Designing a minibinder against PilF

The site on the Tfp pilus assembly protein PilF posed a problem of mixed chemistry. Its helices displayed aromatic and aliphatic side chains among acidic and basic ones, so a binder had to cover nonpolar surface without leaving buried charges unpaired. All structures and binding effects described here came from computation, with no measurement behind them.

Target sequence: MPKPGTEGSSVHRKLPKVKRVQTDDERVDEDLKVAKFYMRDDNLPGAYLRAQDAVKTQPDYSAAHYALAEIAQKMKKKDEAIAEFQTYLKLDPDGERAKEAHKALDQLK

Starting binder: PESPAERAERIRQLKARLEEIAERLAAAPEGERRRLAAEFRQVFAALDQIIQRNGLRIPRPYSQILMSLQ

Predicted starting complex, target first:
């Protein structure tokens, strides 16, 4: 008797009765809030992974880039911090953090 | 390096511990909540690090509990 489940794609992704899948907006919001919490606890690797996921999930969301830049800067990842601050300013030149992003770039360069 | 079976067991154990702490937090007096909150944060971060590298997510209710501890 063959093993019907050996081919993954149809092995029965169960649709019914599962809870709603998290939207990209919800995922990114959670990522950034958890990252902020990790930053308060000085868990830079955890914060970095969460901010990276936020940027990957919504690459045109300026707040995600600012968070990643700030975390990268604290981790001494200079080139990444510069790139992410620059991306923030490209996406949101008059944004809430624009002055801080410019100041951070001046300090990193 | 950790085998996939060992990682799955460690994830299961961390998940079970996280669930137990969450239940205790719901009923805890104020003094005990601080200790339980510290344990919750430690277990949450340990689980999150393992499962996020594998593309998985801690269920949202536990992330909401984490946020409430601030």
């Amino acid at each position: 008797m063959p093993k019907p489940g050996t081919e993954g794609s149809s092995v029965h992704r169960k649709l019914p009765k599962v809870k709603r899948v998290q939207t990209d907006d919800e995922r990114v919001d959670e990522d950034l809030k958890v990252a902020k919490f990790y930053m308060r606890d000085d868990n830079l690797p955890g914060a970095y992974l969460r901010a990276q996921d936020a940027v990957k999930t919504q690459p045109d969301y300026s707040a995600a880039h600012y968070a990643l830049a700030e975390i990268a800067q604290k981790m001494k990842k200079k080139d990444e911090a510069i790139a992410e601050f620059q991306t923030y300013l490209k996406l949101d030149p008059d944004g809430e953090r624009a002055k801080e992003a410019h100041k951070a770039l001046d300090q990193l360069k | 390096p950790e085998s996939p079976a060992e990682r799955a067991e460690r994830i299961r154990q961390l998940k079970a511990r996280l669930e137990e702490i969450a239940e205790r937090l719901a009923a805890a007096p104020e003094g005990e909540r601080r200790r339980l909150a510290a344990e919750f944060r430690q277990v949450f971060a340990a689980l999150d690090q393992i499962i996020q590298r594998n593309g998985l997510r801690i269920p949202r209710p536990y992330s909401q509990i984490l946020m409430s501890l601030q």

In the starting model, the binder's second helix set F44 and A45 against target Y38, with R41 and D48 on either side. Loop residue R57 reached a cluster of target acids, and S63, L66 and M67 of the third helix lay along the target from E30 to F37. Each trial was compared with the baseline, the best design up to that point.

In trial 1, the R41->S + F44->L variant was predicted to bind far more weakly than the baseline. R41 had rested on target F37 and formed a salt bridge with target D41, while F44 had met target Y38. The variant could not be placed reliably, perhaps because it lost support at both target rings together.

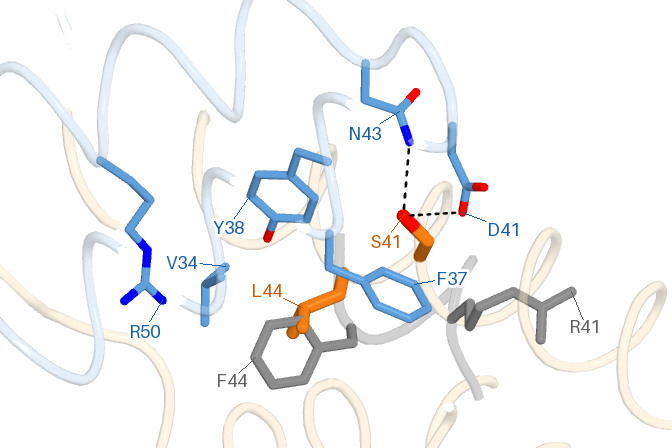
R41->S + F44->L near target F37, Y38 and D41, with old side chains gray, new ones orange and target residues blue. Each close-up shows one of several predicted models, with close polar atoms joined by dashes; some don't hold up in repeat predictions, and the text doesn't count them.

Once D48->L + R57->A was introduced in trial 2, the modelled interaction weakened greatly. D48 had made a hydrogen bond to target Y38 and a salt bridge to target R50, and R57 had paired with target E30, D31 and D53. Neither leucine nor alanine can make such side-chain bonds, which may explain why no dependable complex emerged.

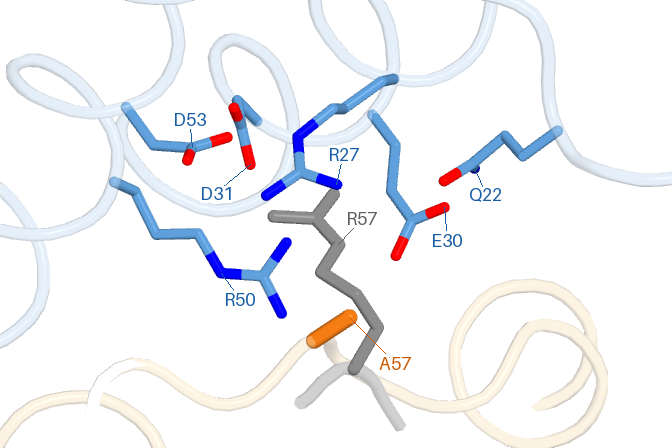
R57->A, laid onto the baseline pose, near target R27, E30, D31 and D53.

Trial 3 tested F44->M + R57->Y, which sharply worsened predicted binding. Methionine removed the ring beside target Y38, and tyrosine offered a bulky neutral group in place of the cation among the target's acids. The binder's position became uncertain, and either change could have been responsible.

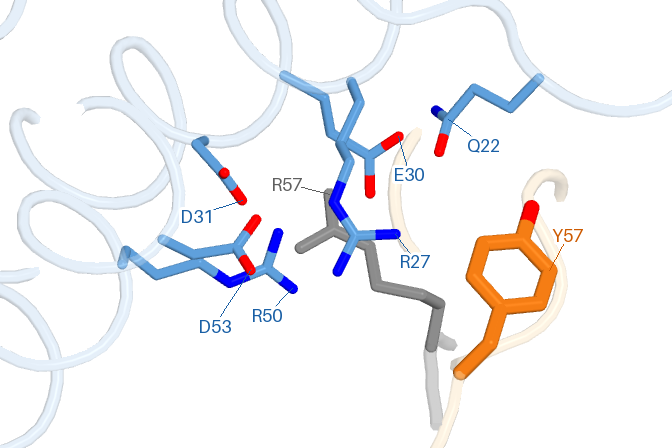
R57->Y, laid onto the baseline pose, near target E30, D31 and D53.

Computed binding after A45->W + D48->Y + L66->A, in trial 4, was far worse than the baseline's. No convincing pose was found. Two large rings may have crowded target Y38, while the binder also gave up its acid opposite target R50 and the leucine that had covered target V34 and F37.

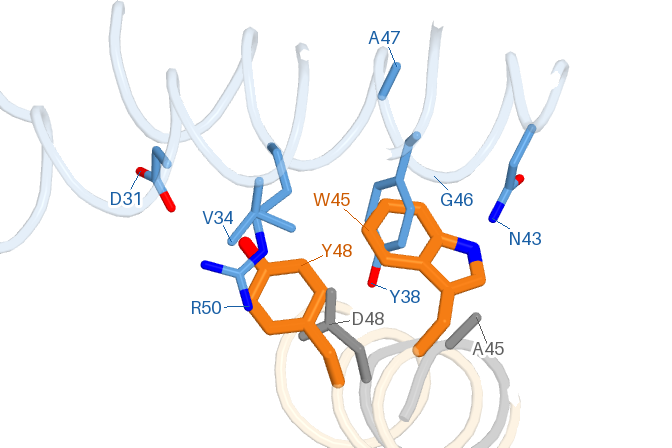
A45->W + D48->Y, laid onto the baseline pose, around target Y38 and R50.

Trial 5 brought Q52->M + S68->A. The pair helped predicted binding and was carried forward. Q52, on the second helix, had only grazed target L49 and R50, whereas methionine settled against target R50 and D53. Charged side chains have hydrocarbon stems that a flexible nonpolar residue can cover. This was the likelier source of the gain, since binder position 68 made no lasting contact, although alanine may have favored the third helix.

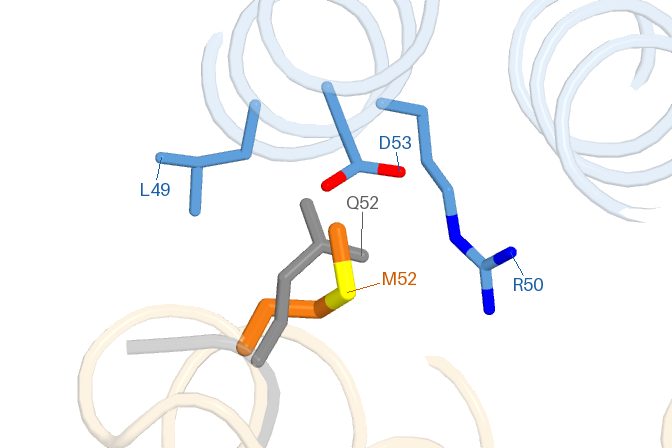
Q52->M beside target L49, R50 and D53.

In trial 6, the effect of I21->L + S63->T was an improvement in modelled binding, and both entered the baseline. Position 21, in the binder's first helix, stayed off the interface. T63 still lay against target E30 but lacked the serine's hydrogen bond, and contact with target V34 passed from binder L66 to M67. These small rearrangements did not clearly explain the gain.

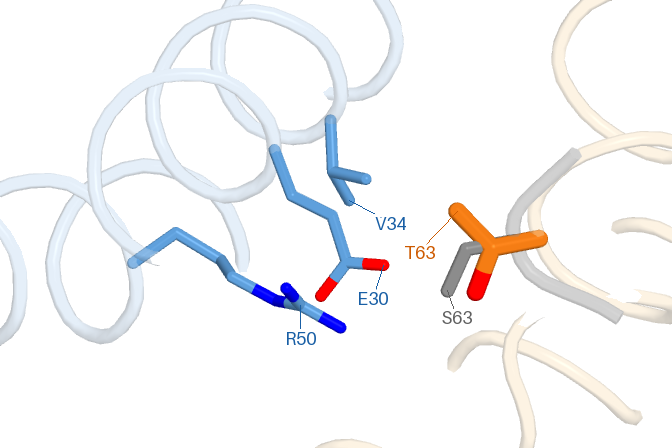
S63->T near target E30, V34 and R50.

The R41->S + D48->R + M52->F variant of trial 7 was predicted to be a far weaker binder. It had no reliable pose. Reversing the charge at binder position 48 plausibly turned attraction to target R50 into repulsion, though shortening R41 and replacing the flexible M52 with a ring could also have contributed.

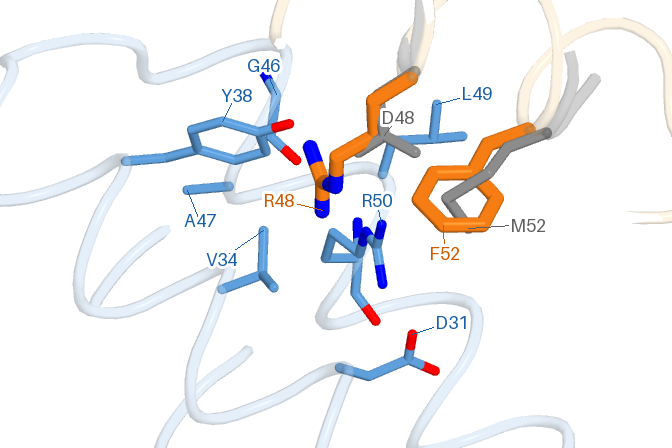
D48->R + M52->F, laid onto the baseline pose, near target Y38, L49 and R50.

With F44->Y + R57->H in trial 8, the computed interaction remained about as strong, and the baseline was kept. Y44 preserved the contact with target Y38 and added a hydrogen bond to target R50. H57 gave up the arginine's salt bridges but hydrogen-bonded to target E30 and D31, while the backbone of binder G55 bonded to target R27. Histidine, being mostly neutral, probably also eased repulsion from target R27 and R50, so gains and losses may have balanced.

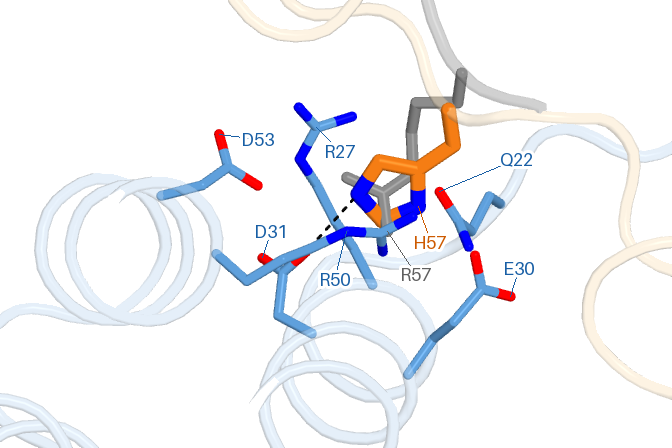
R57->H among target R27, E30, D31 and R50.

Trial 9 tested Q42->R + I51->L + Q64->D, which improved predicted binding and became the baseline. None of these binder positions touched the target consistently, before or after, but T63 gained a hydrogen bond to target E30. An indirect effect on helix packing or electrostatics was possible, though the contacts could not assign it to any one substitution.

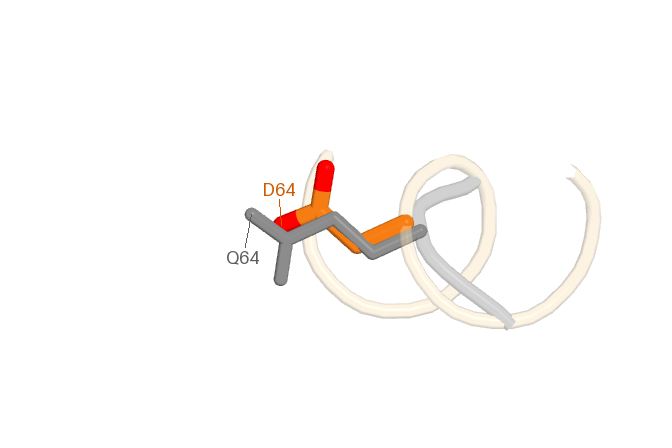
Q64->D on the binder, with no target residue near enough to be drawn.

Modelled binding after Q49->D + R60->Y, in trial 10, was on par with the baseline, and neither substitution was retained. Binder position 49 only brushed target L49 in either form. Tyrosine lost the contact that R60 had made with target E30, while R57 gained a hydrogen bond to the backbone of target R27. Both substituted positions appeared peripheral.

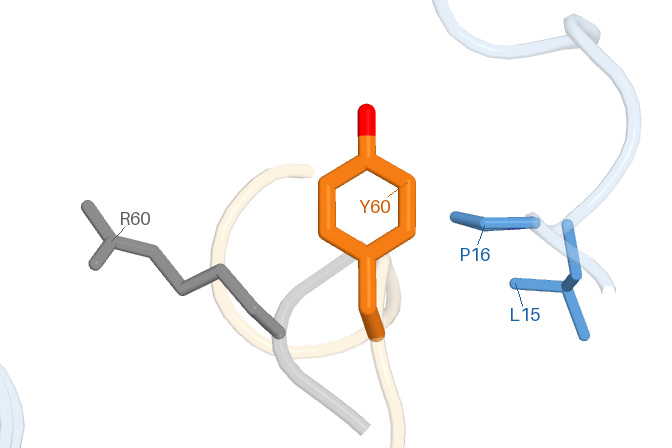
R60->Y near target L15 and P16, with the baseline binder laid onto the new pose.

Trial 11 brought F44->L + I58->F. The pair hurt predicted binding severely. L44 no longer held target Y38, and the binder shifted so that its L66 met that ring instead. In the binder's loop, F58 remained as marginal to the interface as isoleucine had been. Loss of the aromatic contact was a plausible cause, although the larger loop residue might also have moved the binder.

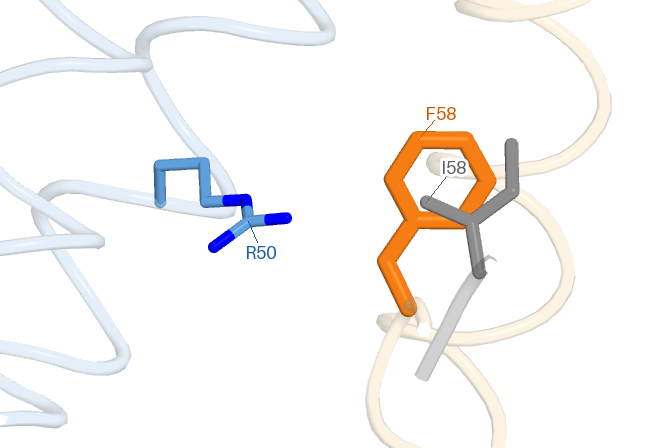
I58->F near target R50, with the baseline binder laid onto the new pose.

In trial 12, the effect of R41->K + D48->G was a large drop in computed binding. Lysine lay on target F37 as arginine had, but glycine lost both the hydrogen bond to target Y38 and the salt bridge to target R50. The bond from T63 to target E30 also disappeared. The contacts pointed toward position 48, where glycine could additionally have loosened the helix.

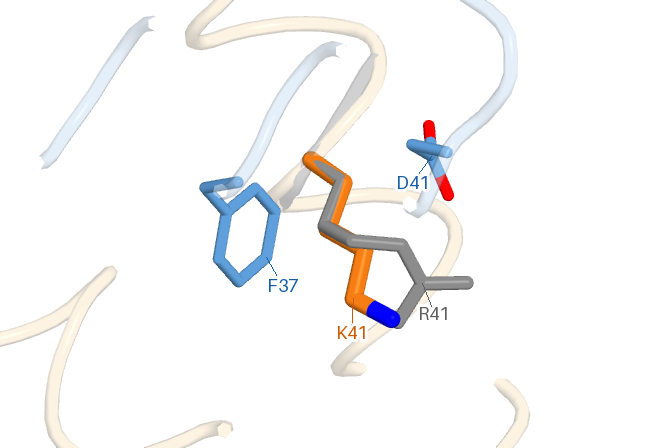
R41->K near target F37 and D41, with the baseline binder laid onto the new pose.

The F44->Y + M67->F variant of trial 13 was predicted to bind much like the baseline, which stayed in place. Y44 again hydrogen-bonded to target R50, while F67 kept target K33 and V34 but lost target F37. Target E30 exchanged its hydrogen bond with binder T63 for a salt bridge with binder R60. The trades seemed to cancel.

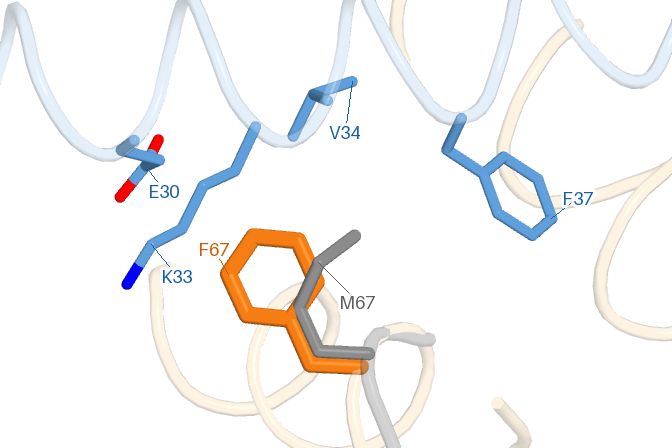
M67->F beside target K33, V34 and F37.

Once F44->H + R53->K was introduced in trial 14, the modelled interaction weakened. Binder K53 lay against target L49, as the arginine had. H44 replaced packing against target Y38 with a hydrogen bond, and T63 lost its bond to target E30. A smaller, polar ring was probably a poorer cover for this patch.

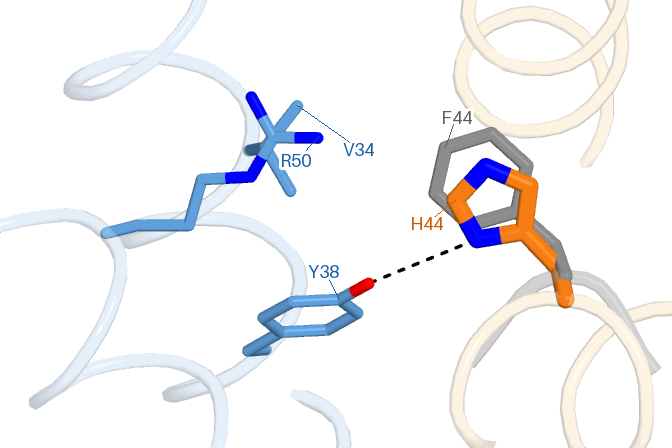
F44->H near target V34, Y38 and R50.

Trial 15 tested F44->W + A45->M + T63->R, which worsened predicted binding. W44 met target V34 instead of Y38, and binder M67 lost its contact with that valine. M45 lay against target Y38 and D41, R63 formed a salt bridge with target E30, and binder Q49 gained contacts too. These additions did not translate into a better design, perhaps because the larger side chains disturbed the existing fit.

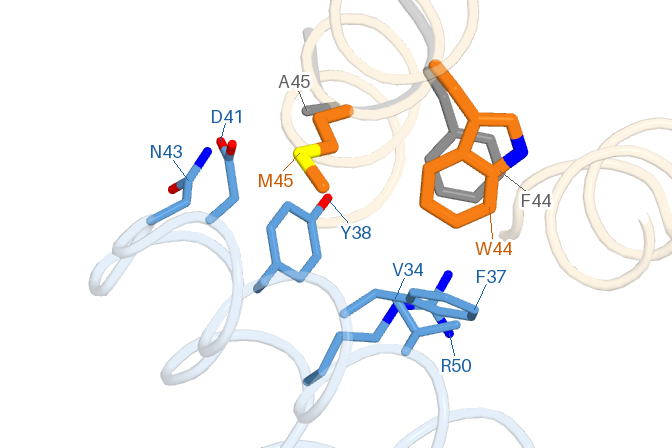
F44->W + A45->M near target V34, F37, Y38 and D41.

Computed binding after M52->A + R57->V, in trial 16, was far worse than the baseline's. Alanine could not reach target L49, R50 and D53, which methionine had covered. Valine only skimmed target Q22 and R27, and the salt bridges were gone. Both replacements seemed too short, and valine had no polar group to offer the acids.

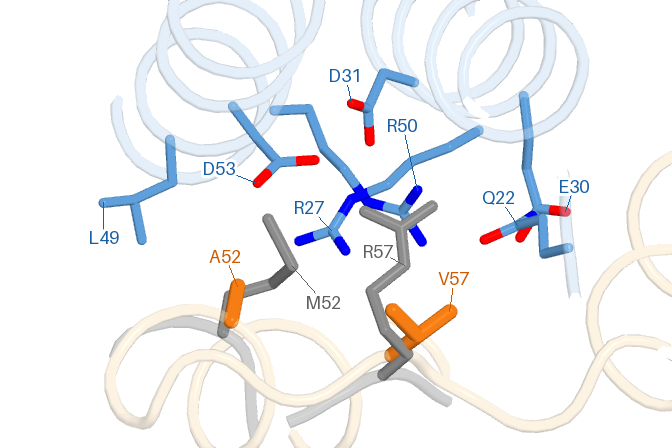
M52->A + R57->V near target R27, E30, D31, L49, R50 and D53.

The best design was therefore that of trial 9, carrying I21->L + Q42->R + I51->L + Q52->M + S63->T + Q64->D + S68->A. It was predicted to bind far better than the start, with a confidently modelled interface.

Final binder: PESPAERAERIRQLKARLEELAERLAAAPEGERRRLAAEFRRVFAALDQILMRNGLRIPRPYTDILMALQ

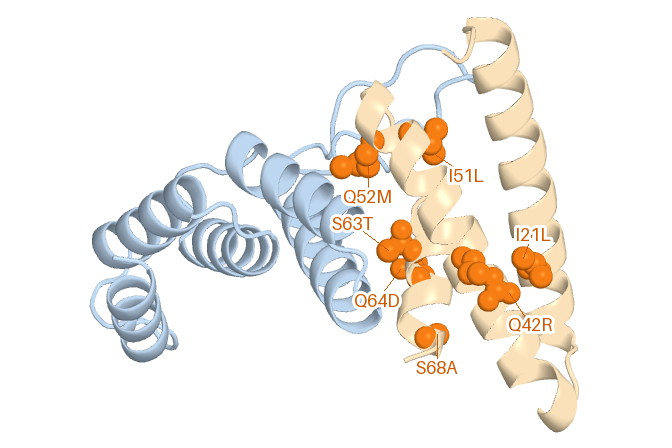
The final complex, with PilF pale blue, the binder pale orange and side chains that differ from the start as orange spheres.

Because substitutions always came in groups, the preferences of single positions remained inferences. On the binder's second helix, the predictions favored phenylalanine or tyrosine at 44 and a small residue at 45 against target Y38, aspartate at 48 to link target Y38 and R50, and methionine at 52 across target L49, R50 and D53. At loop position 57 they favored a hydrogen-bond donor that fitted among target E30 and D31, either arginine or, alongside Y44, histidine. Binder R41, L66 and M67 covered target F37, and T63 met target E30. The predictions disfavored designs that removed or reversed the charge at 48, put alanine, valine or tyrosine at 57, replaced the ring at 44 with leucine, methionine or histidine, or added tryptophan beside target Y38.